# A nanobody against a Campylobacter DUF4406 protein

The site on this DUF4406 domain-containing protein from Campylobacter poses a problem of mixed chemistry. Hydrophobic side chains from strands and a helix lie beside loops bearing serines and an aspartate. A binder has to cover the greasy surface closely without burying polar groups that then lack a partner.

Target sequence: MRIYIATPYEAILRNGYTTLRVKSEATLGISRARALFSSSCELFSPVLEWGSRHKDMPRVEVMKLCFKALDSCDLLFIPTLLHTTDSKGIYDEWVRAKANGKMILFESAKVASLFESKLVCDEL

Starting nanobody (VHH): EVQLVESGGGLVQAGESLRLSCAASGSISSMSSWGWYRQPPGKQREGVAAIFPKGFTWYAESVKGRFAISKANAKNTVYLQMNSLRPEDTAVYYCKVYDNSNSYWGQGTQVTVSS

Modelled complex:
Amino acid sequence: MRIYIATPYEAILRNGYTTLRVKSEATLGISRARALFSSSCELFSPVLEWGSRHKDMPRVEVMKLCFKALDSCDLLFIPTLLHTTDSKGIYDEWVRAKANGKMILFESAKVASLFESKLVCDEL
Amino acid sequence: EVQLVESGGGLVQAGESLRLSCAASGSISSMSSWGWYRQPPGKQREGVAAIFPKGFTWYAESVKGRFAISKANAKNTVYLQMNSLRPEDTAVYYCKVYDNSNSYWGQGTQVTVSS
């Protein structure tokens, strides 16, 4: 099983943190996934894999790469991390995964409820 | 080698219930994840429900509130309780296990829901 680990990037930077904090949160996200899933599961972090290599790319093109990787994974895992709830990138990944019928697991049911409430508001 | 055997499929009327079982014949780790998938007639196989270590579960939106996945660790068996069945739930249902570096599929069991 290949698992896409959604962690914040732009939301952390916009709130006054550095790329060091972005990487540490992504590393924490991997640790939480290791505690939940079999060691046979392949964990993929777009932040750890591509974060510095795509620094200069337009956000639209970065998201296209993320969506391509997400589509190739079996499950979207959303750990509860710093600024997870206000990350546009994670929200967009979640919307895409829902539309494609992909397995989605939130670490927190409360965070899942917040994402669902945002979806209802956007559809109005 | 691990073999998965599904059972409990059949023909039922809309609104009725079925319980599917999937038993493993080999050693399965406690860190394994188990899933139910289905293939409707003429459609691609789709995920239905999954159970992960520490009891986390996932359900497809189309089955939320109607289906329940559970695991009997002592029996190496996973169950799918299917309530309020609809004609669109008609499919071949497959069990899958992700264990260590391997994944295993069952042979499938037919569920047919008549209106």

Every structure here is a model, and each gain, loss or tie in binding comes from computation, not measurement. Numbering is sequential along each chain and follows no antibody scheme. Each mutant is built on and compared with the parent, meaning the best design so far. Substitutions always refer to the nanobody.

At the start, the nanobody's CDR2 covers the target's Leu36, Phe37, Leu75 and the strand from Met103 to Leu105. CDR3 reaches the target's Met1, Ser38 and Ser40.

## The CDR loops around the target's Met1 and Leu36

The first mutant combines K54R and Y98F, and computed binding goes down. In the parent, CDR2's Lys54 rests against the target's Leu36, and CDR3's Tyr98 against the target's Met1. Arginine keeps the charge but has a broader tip, while phenylalanine keeps the ring without its hydroxyl. The mutant cannot be placed reliably on the target, so its new contacts are unknown.

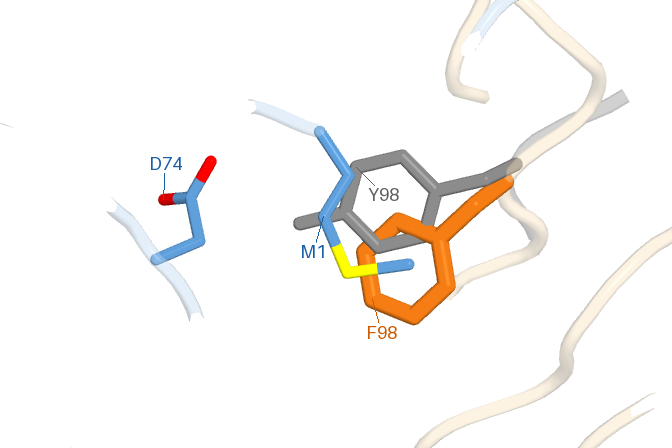
Y98F laid onto the parent's pose near the target's Met1 and Asp74, with the old side chain gray, the new one orange and target residues blue. Here and below, any dashes link polar atoms that lie close in one sampled model; the text goes by what most predictions agree on, which may be fewer bonds.

F56Y with N100S is predicted to impair binding. CDR2's Phe56 lies against the target's Leu36 and Leu105, where an added hydroxyl might find no partner. CDR3's Asn100 makes backbone hydrogen bonds to the target's Ser38 and Ser40, which serine could in principle keep. With no dependable model of the complex, either substitution could be responsible.

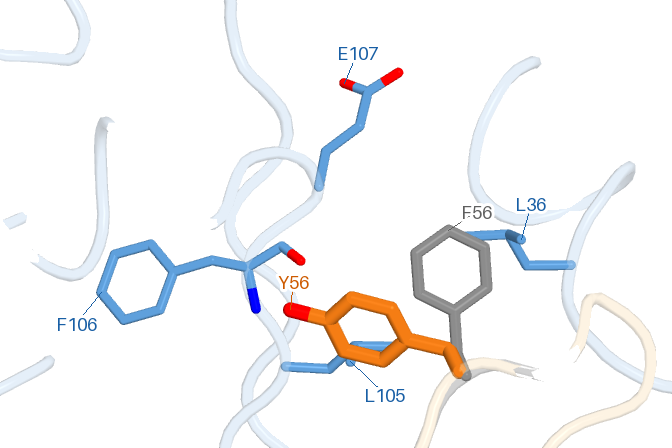
F56Y laid onto the parent's pose, beside the target's Leu36, Leu105, Phe106 and Glu107.

Pairing F52V with Y98L is predicted to be harmful. CDR2's Phe52 spans the target's Phe37, Leu75 and Leu105, and Tyr98 covers the target's Met1. Both replacements are hydrophobic but smaller, and the mutant's position becomes uncertain. Greasiness alone may be insufficient without the reach of a ring.

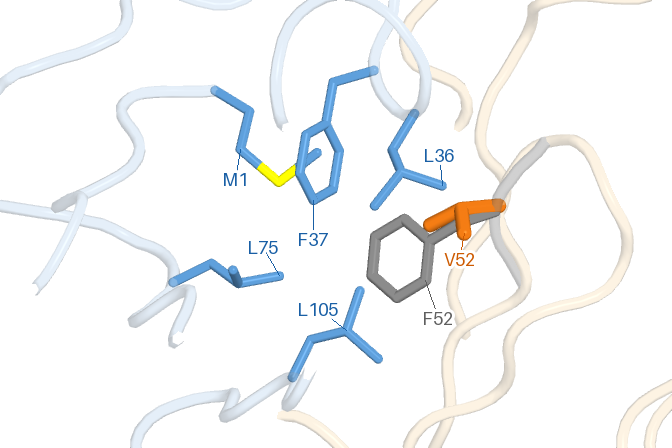
F52V laid onto the parent's pose, among the target's Met1, Leu36, Phe37, Leu75 and Leu105.

With S33V and Y98F, computed binding goes up sharply. CDR1's Ser33 only grazes the target's Met1 and Phe37, whereas valine sits firmly against both, a natural fit for a nonpolar surface. Phe98 keeps the contact with Met1 and adds the target's Met103, and the nanobody's Lys64 gains a salt bridge to the target's Glu116. Since Y98F also appears in the unsuccessful K54R mutant, valine is the likelier source of the gain, though it is not tested alone. This mutant becomes the parent.

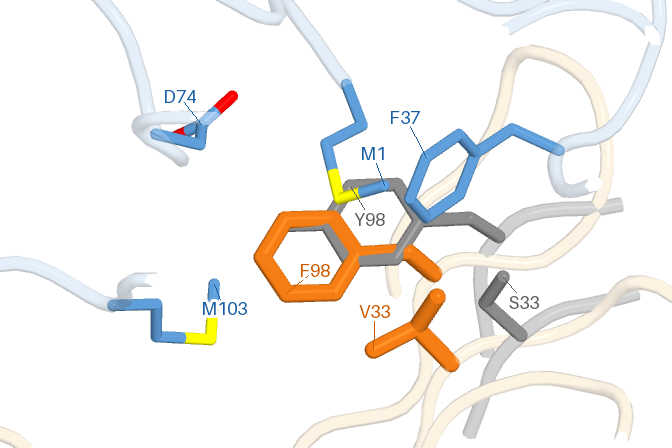
S33V and Y98F with the target's Met1, Phe37, Asp74 and Met103.

A50L together with F98N is predicted to be very harmful. CDR2's Ala50 just brushes the target's Met103, and leucine may need more room than that gap offers. Asparagine puts a small polar amide where Phe98 covers the target's Met1 and Met103. No trustworthy arrangement emerges to distinguish crowding from lost cover.

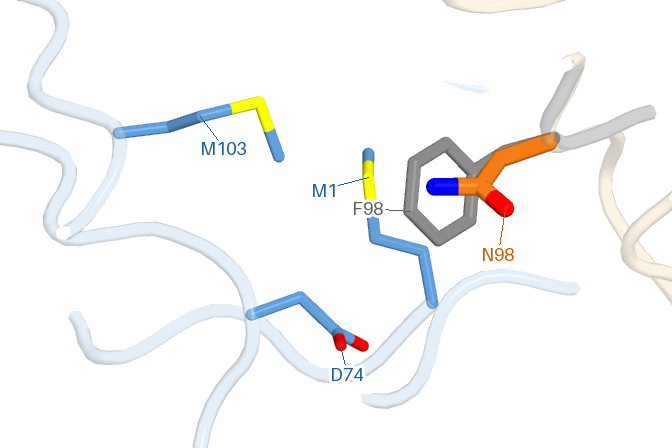
F98N laid onto the parent's pose, near the target's Met1, Asp74 and Met103.

Computed binding goes down steeply with F52E and S101H. Glutamate brings a charge to the spot where Phe52 meets the target's Phe37, Leu75 and Leu105, and stripping water from a carboxylate is costly. Histidine adds bulk at CDR3's Ser101, which has a backbone hydrogen bond to the target's Ser40. The complex is too uncertain to inspect, but the buried charge is a plausible cause.

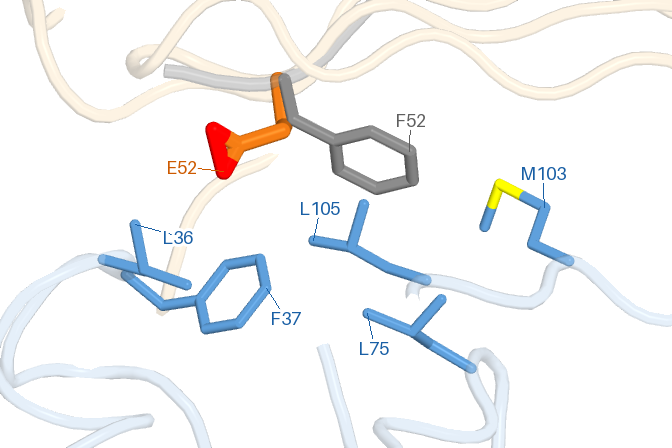
F52E laid onto the parent's pose, among the target's Leu36, Phe37, Leu75, Met103 and Leu105.

## The hydrophobic patch beneath CDR2 and its edges

V33L with F56L is predicted to be harmless, leaving binding about where it was. Leu56 meets the target's Leu36 and Leu105 just as phenylalanine does, suggesting that a ring is unnecessary there. Leu33 keeps the target's Met1 but loses its Phe37. The nanobody's Phe98 also leaves the target's Met103, and its Asn100 loses the bond to the target's Ser40. The parent is retained.

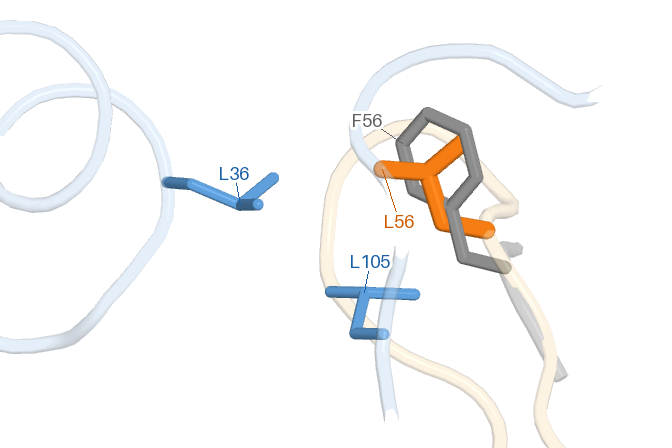
F56L beside the target's Leu36 and Leu105.

The mutant carrying F52L and F98G is predicted to impair binding severely. Leucine only partly replaces the flat ring that lies over the target's Phe37, Leu75 and Leu105. Glycine removes the side chain covering the target's Met1 and Met103 and makes CDR3 more flexible. The mutant has no well-defined placement, consistent with too much hydrophobic cover being lost.

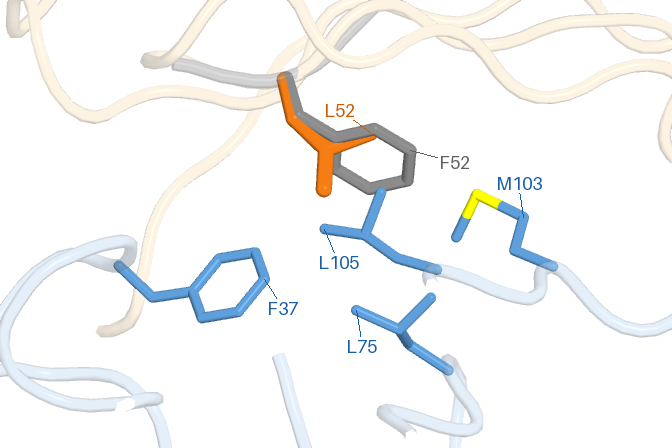
F52L laid onto the parent's pose, with the target's Phe37, Leu75, Met103 and Leu105.

Combining F56L with F98Y is predicted to improve binding. Leu56 again preserves the contacts with the target's Leu36 and Leu105, while Tyr98 keeps the target's Met1 and gives up its Met103. These contacts do not explain the gain. The return to tyrosine does support the idea that the earlier advance owed much to Val33. This mutant, with Val33, Leu56 and Tyr98, is the new parent.

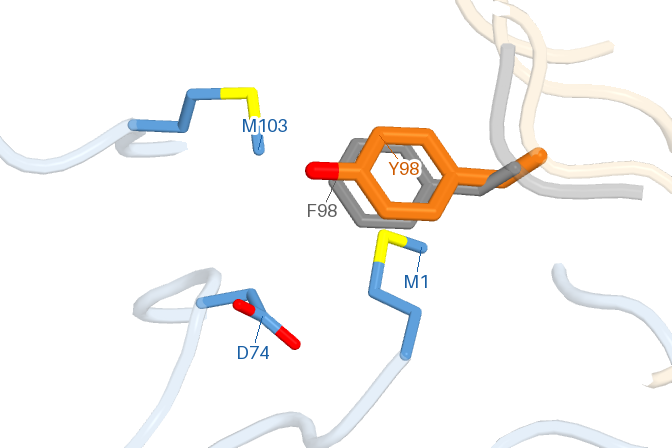
F98Y near the target's Met1, Asp74 and Met103.

F52Y and P53M together send computed binding far down. Tyrosine keeps the ring of Phe52 but adds a hydroxyl among the target's Phe37, Leu75 and Leu105. CDR2's Pro53 makes only glancing contact with the target's Leu36, yet its rigid backbone may help shape the loop. The mutant cannot be positioned with confidence, and either effect could account for that.

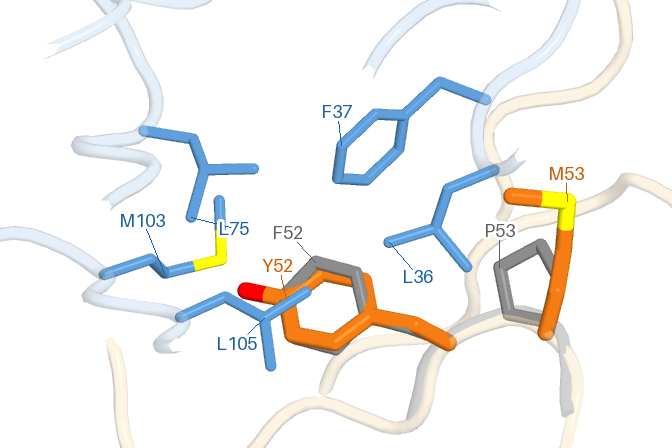
F52Y and P53M laid onto the parent's pose, near the target's Leu36, Phe37, Leu75, Met103 and Leu105.

K54R with L56I is predicted to be strongly harmful, conservative as both substitutions look. Lys54 and Leu56 share the target's Leu36, and Leu56 also reaches the target's Leu105. Isoleucine branches closer to the backbone than leucine or phenylalanine and may fit differently. This is also the second K54R mutant without a reliable bound model, which casts suspicion on arginine without isolating it.

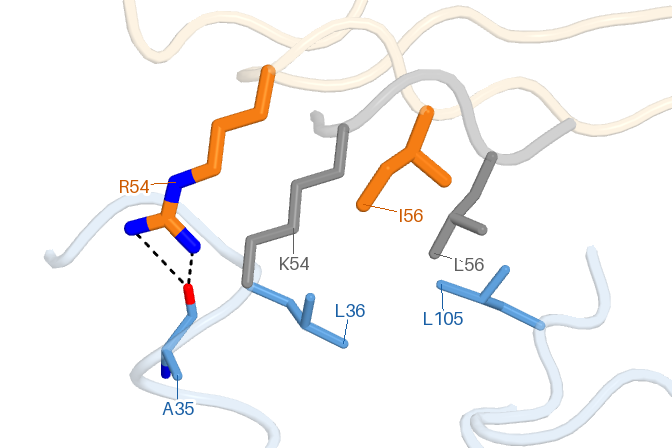
K54R and L56I beside the target's Ala35, Leu36 and Leu105.

For L56P with N100Y, the prediction is a large drop in binding. Proline constrains the CDR2 backbone and lacks leucine's reach toward the target's Leu36 and Leu105. Tyrosine adds a bulky ring where Asn100 holds the target's Ser40 through a backbone hydrogen bond. Either loop might be disturbed, but the modelled complex is too doubtful to say.

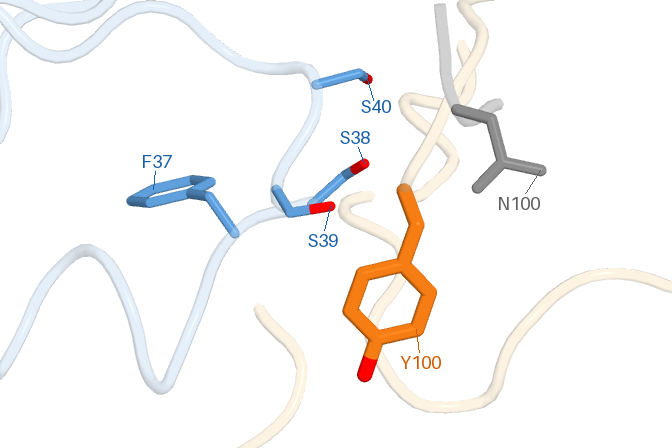
N100Y beside the target's Phe37, Ser38, Ser39 and Ser40.

## The target's serine loop, Asp74 and neighboring strand

M31D with Y98W is predicted to be helpful. CDR1's Met31 lies against the target's Leu36, Phe37 and Ser38, whereas Asp31 makes a backbone hydrogen bond to the target's Ser40. Trp98 keeps the target's Met1 and adds both contact and a hydrogen bond with the target's Asp74. Tryptophan plausibly suits this boundary because it offers a broad face to methionine and an NH to the carboxylate.

The whole nanobody also shifts. In its framework, Tyr37 picks up the target's Met103, Gln44 meets the target's Asn100, and Gly47 bonds backbone to backbone with the target's Gly101. The nanobody's Phe52 leaves the target's Leu75 and Leu105 and now lies against Met1, Phe37 and Cys41, while its Lys54 leaves the target's Leu36. Neither substitution can take sole credit, and both are carried into the next parent.

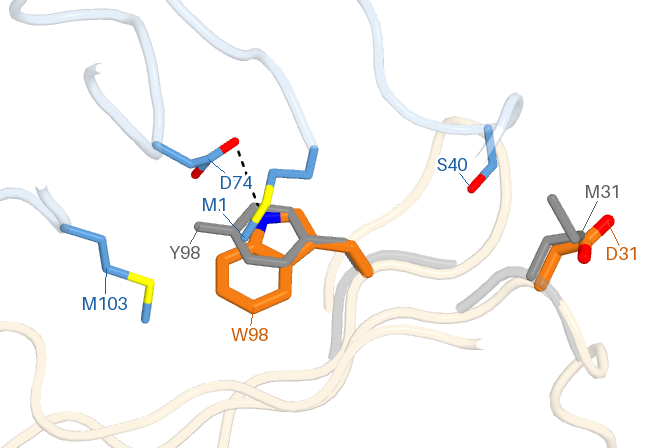
M31D and Y98W with the target's Met1, Ser40, Asp74 and Met103, the previous nanobody laid onto the new pose.

D31E with W98Y is predicted to impair binding greatly. Glu31 keeps the backbone hydrogen bond to the target's Ser40, adds one to its Ser38 and rests against that serine. Tyr98 still touches the target's Met1 and Asp74 but makes no hydrogen bond to the latter. That loss may matter in the shifted pose, although the longer acid could also contribute. The extra contacts at position 31 do not rescue the mutant.

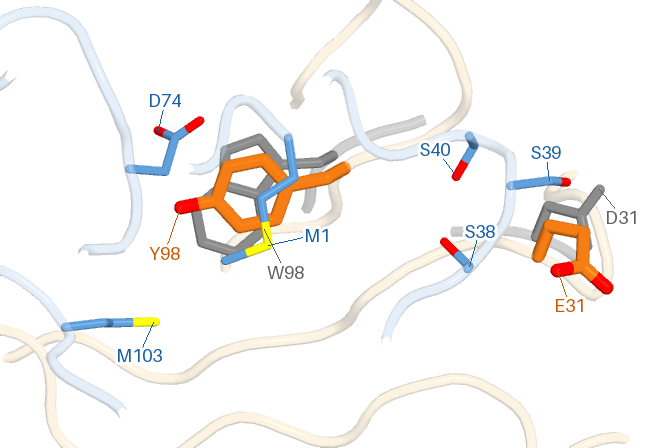
D31E and W98Y with the target's Met1, Ser38, Ser39, Ser40, Asp74 and Met103.

Computed binding goes down with V33D and D99N. Asp33 touches the target's Met1 as valine does, but presents a charge to a nonpolar side chain. CDR3's position 99 has no lasting contact with the target as either aspartate or asparagine. That points to position 33, though an indirect effect on CDR3 remains possible.

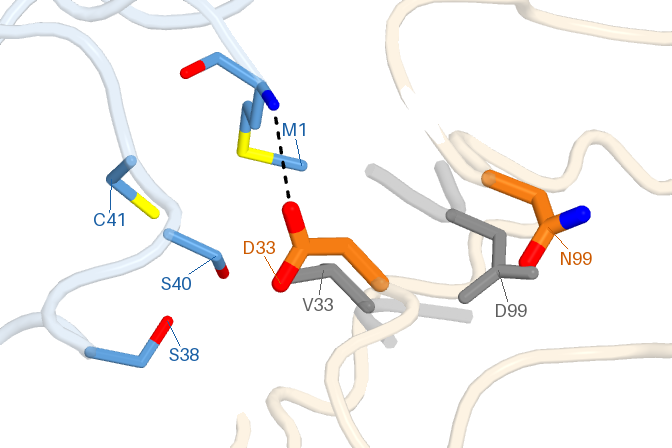
V33D and D99N near the target's Met1, Ser38, Ser40 and Cys41.

V33D paired with S101G is predicted to be harmful as well. Here Asp33 stays against the target's Met1 and finds a hydrogen bond to the target's Ser38. Gly101 skims the target's Ser40, while the parent's Ser101 makes no persistent contact. The nanobody's Asp31 trades its bond to Ser40 for one to the target's Ser39. Two setbacks sharing V33D suggest that a charge is poorly suited here, even with a polar partner.

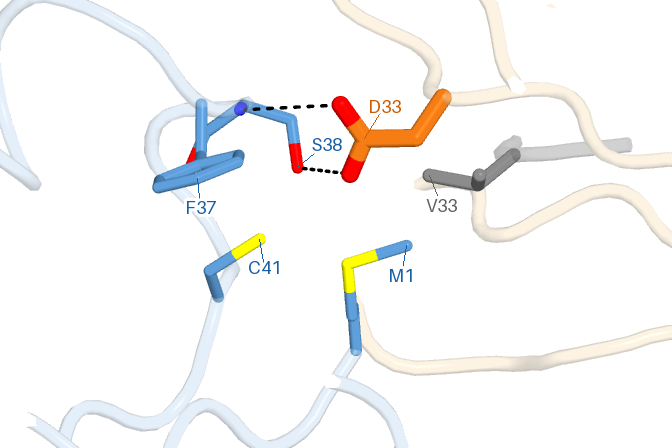
V33D with the target's Met1, Phe37, Ser38 and Cys41.

With V33L and W58F, computed binding goes down a long way. CDR2's Trp58 lies along the target's Met103, Ile104 and Leu105 and hydrogen-bonds to the backbone of Ile104. Phenylalanine is smaller and has no NH to donate. Leucine, replacing valine against the target's Met1, was tolerated in an earlier mutant, so W58F is the stronger suspect. That tolerance predates the shift, however, and this mutant yields no credible complex.

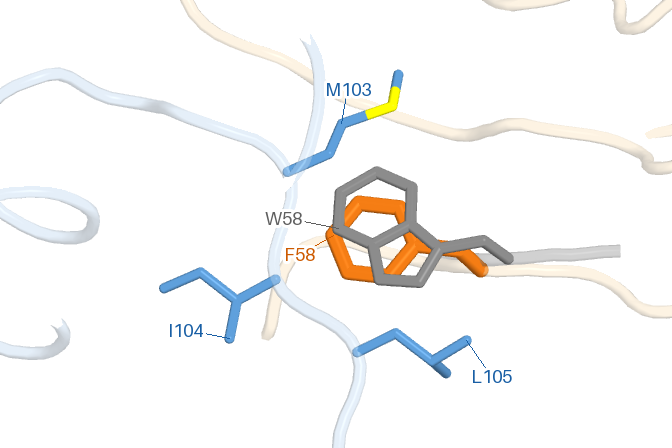
W58F beside the target's Met103, Ile104 and Leu105.

F52H with W98N is predicted to be highly harmful. Histidine puts a smaller, polar ring where Phe52 meets the target's Met1, Phe37 and Cys41. Asparagine can donate a hydrogen bond, but can hardly cover the target's Met1 and Asp74 as Trp98 does. The mutant finds no settled position, perhaps because both large side chains around Met1 are gone.

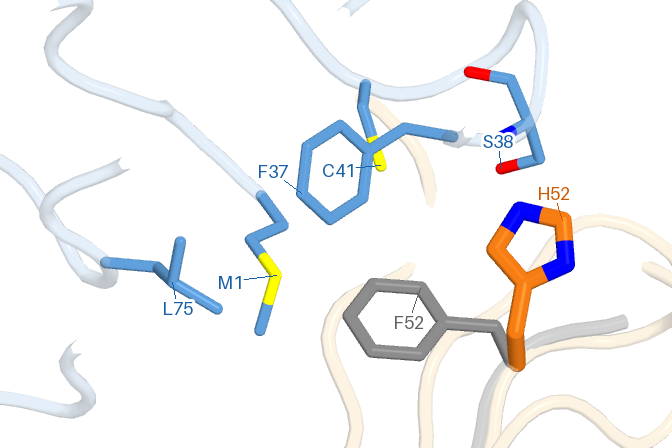
F52H laid onto the parent's pose, among the target's Met1, Phe37, Ser38, Cys41 and Leu75.

V33F with P53T is predicted to impair binding substantially. Phe33 extends valine's contact with the target's Met1 to Phe37, Ser38 and Cys41. The nanobody's Phe52 also gains the target's Leu75, and its Trp98 gains Met103. However, Thr53 only brushes the target's Ser38, where proline sits snugly, and Asp31 loses its bond to the target's Ser40. Crowding by the ring or a looser CDR2 may outweigh the broader contact.

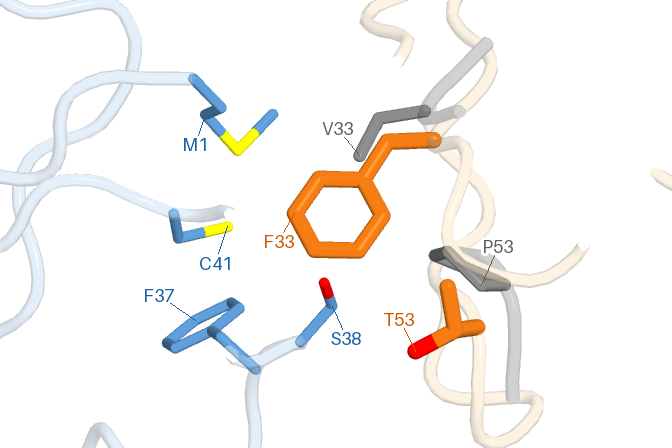
V33F and P53T with the target's Met1, Phe37, Ser38 and Cys41.

## The interface as a whole

The best design is the M31D and Y98W mutant, which differs from the start by M31D, S33V, F56L and Y98W. Its predicted binding is far better than the starting nanobody's, and its interface is modelled with confidence.

Final sequence: EVQLVESGGGLVQAGESLRLSCAASGSISSDSVWGWYRQPPGKQREGVAAIFPKGLTWYAESVKGRFAISKANAKNTVYLQMNSLRPEDTAVYYCKVWDNSNSYWGQGTQVTVSS

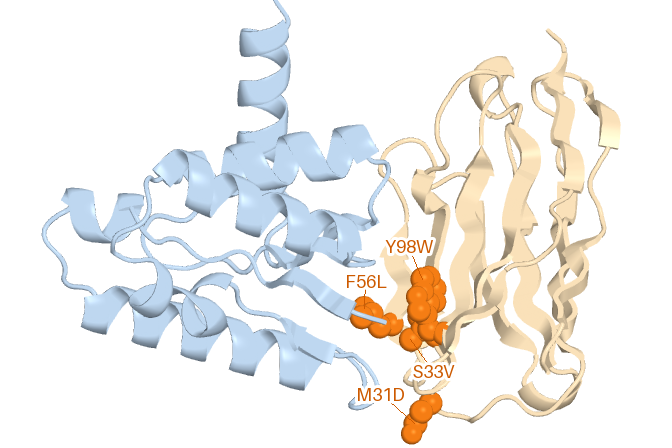
The final complex, with the target pale blue, the nanobody pale orange and side chains that differ from the start as orange spheres.

The predictions favor a hydrophobic cluster around the target's Met1, formed by the nanobody's Val33, Phe52 and Trp98. Position 33 does best with a compact nonpolar side chain. Position 52 appears to need phenylalanine, since every mutant replacing it fares worse, though always with a second substitution. The favored design has leucine at 56, covering the target's Leu36 and Phe37.

Where greasy surface meets a hydrogen-bond acceptor, the predictions favor tryptophan. The nanobody's Trp58 bonds to the backbone of the target's Ile104, and its Trp98 to the target's Asp74, which also forms a salt bridge with the nanobody's Lys96. At the edges, Asp31 holds the target's Ser40, and framework residues Gln44, Glu46 and Gly47 meet the target's Ala99 to Gly101. The nanobody's Tyr37 and Ala50 cover the target's Met103.

On the evidence of these paired substitutions, the predictions disfavor charge at 33 or 52, nonaromatic residues at 98, a smaller ring at 58, arginine at 54 and the loss of Pro53. They favor matching each side chain's shape and polarity to its patch over simply adding contacts.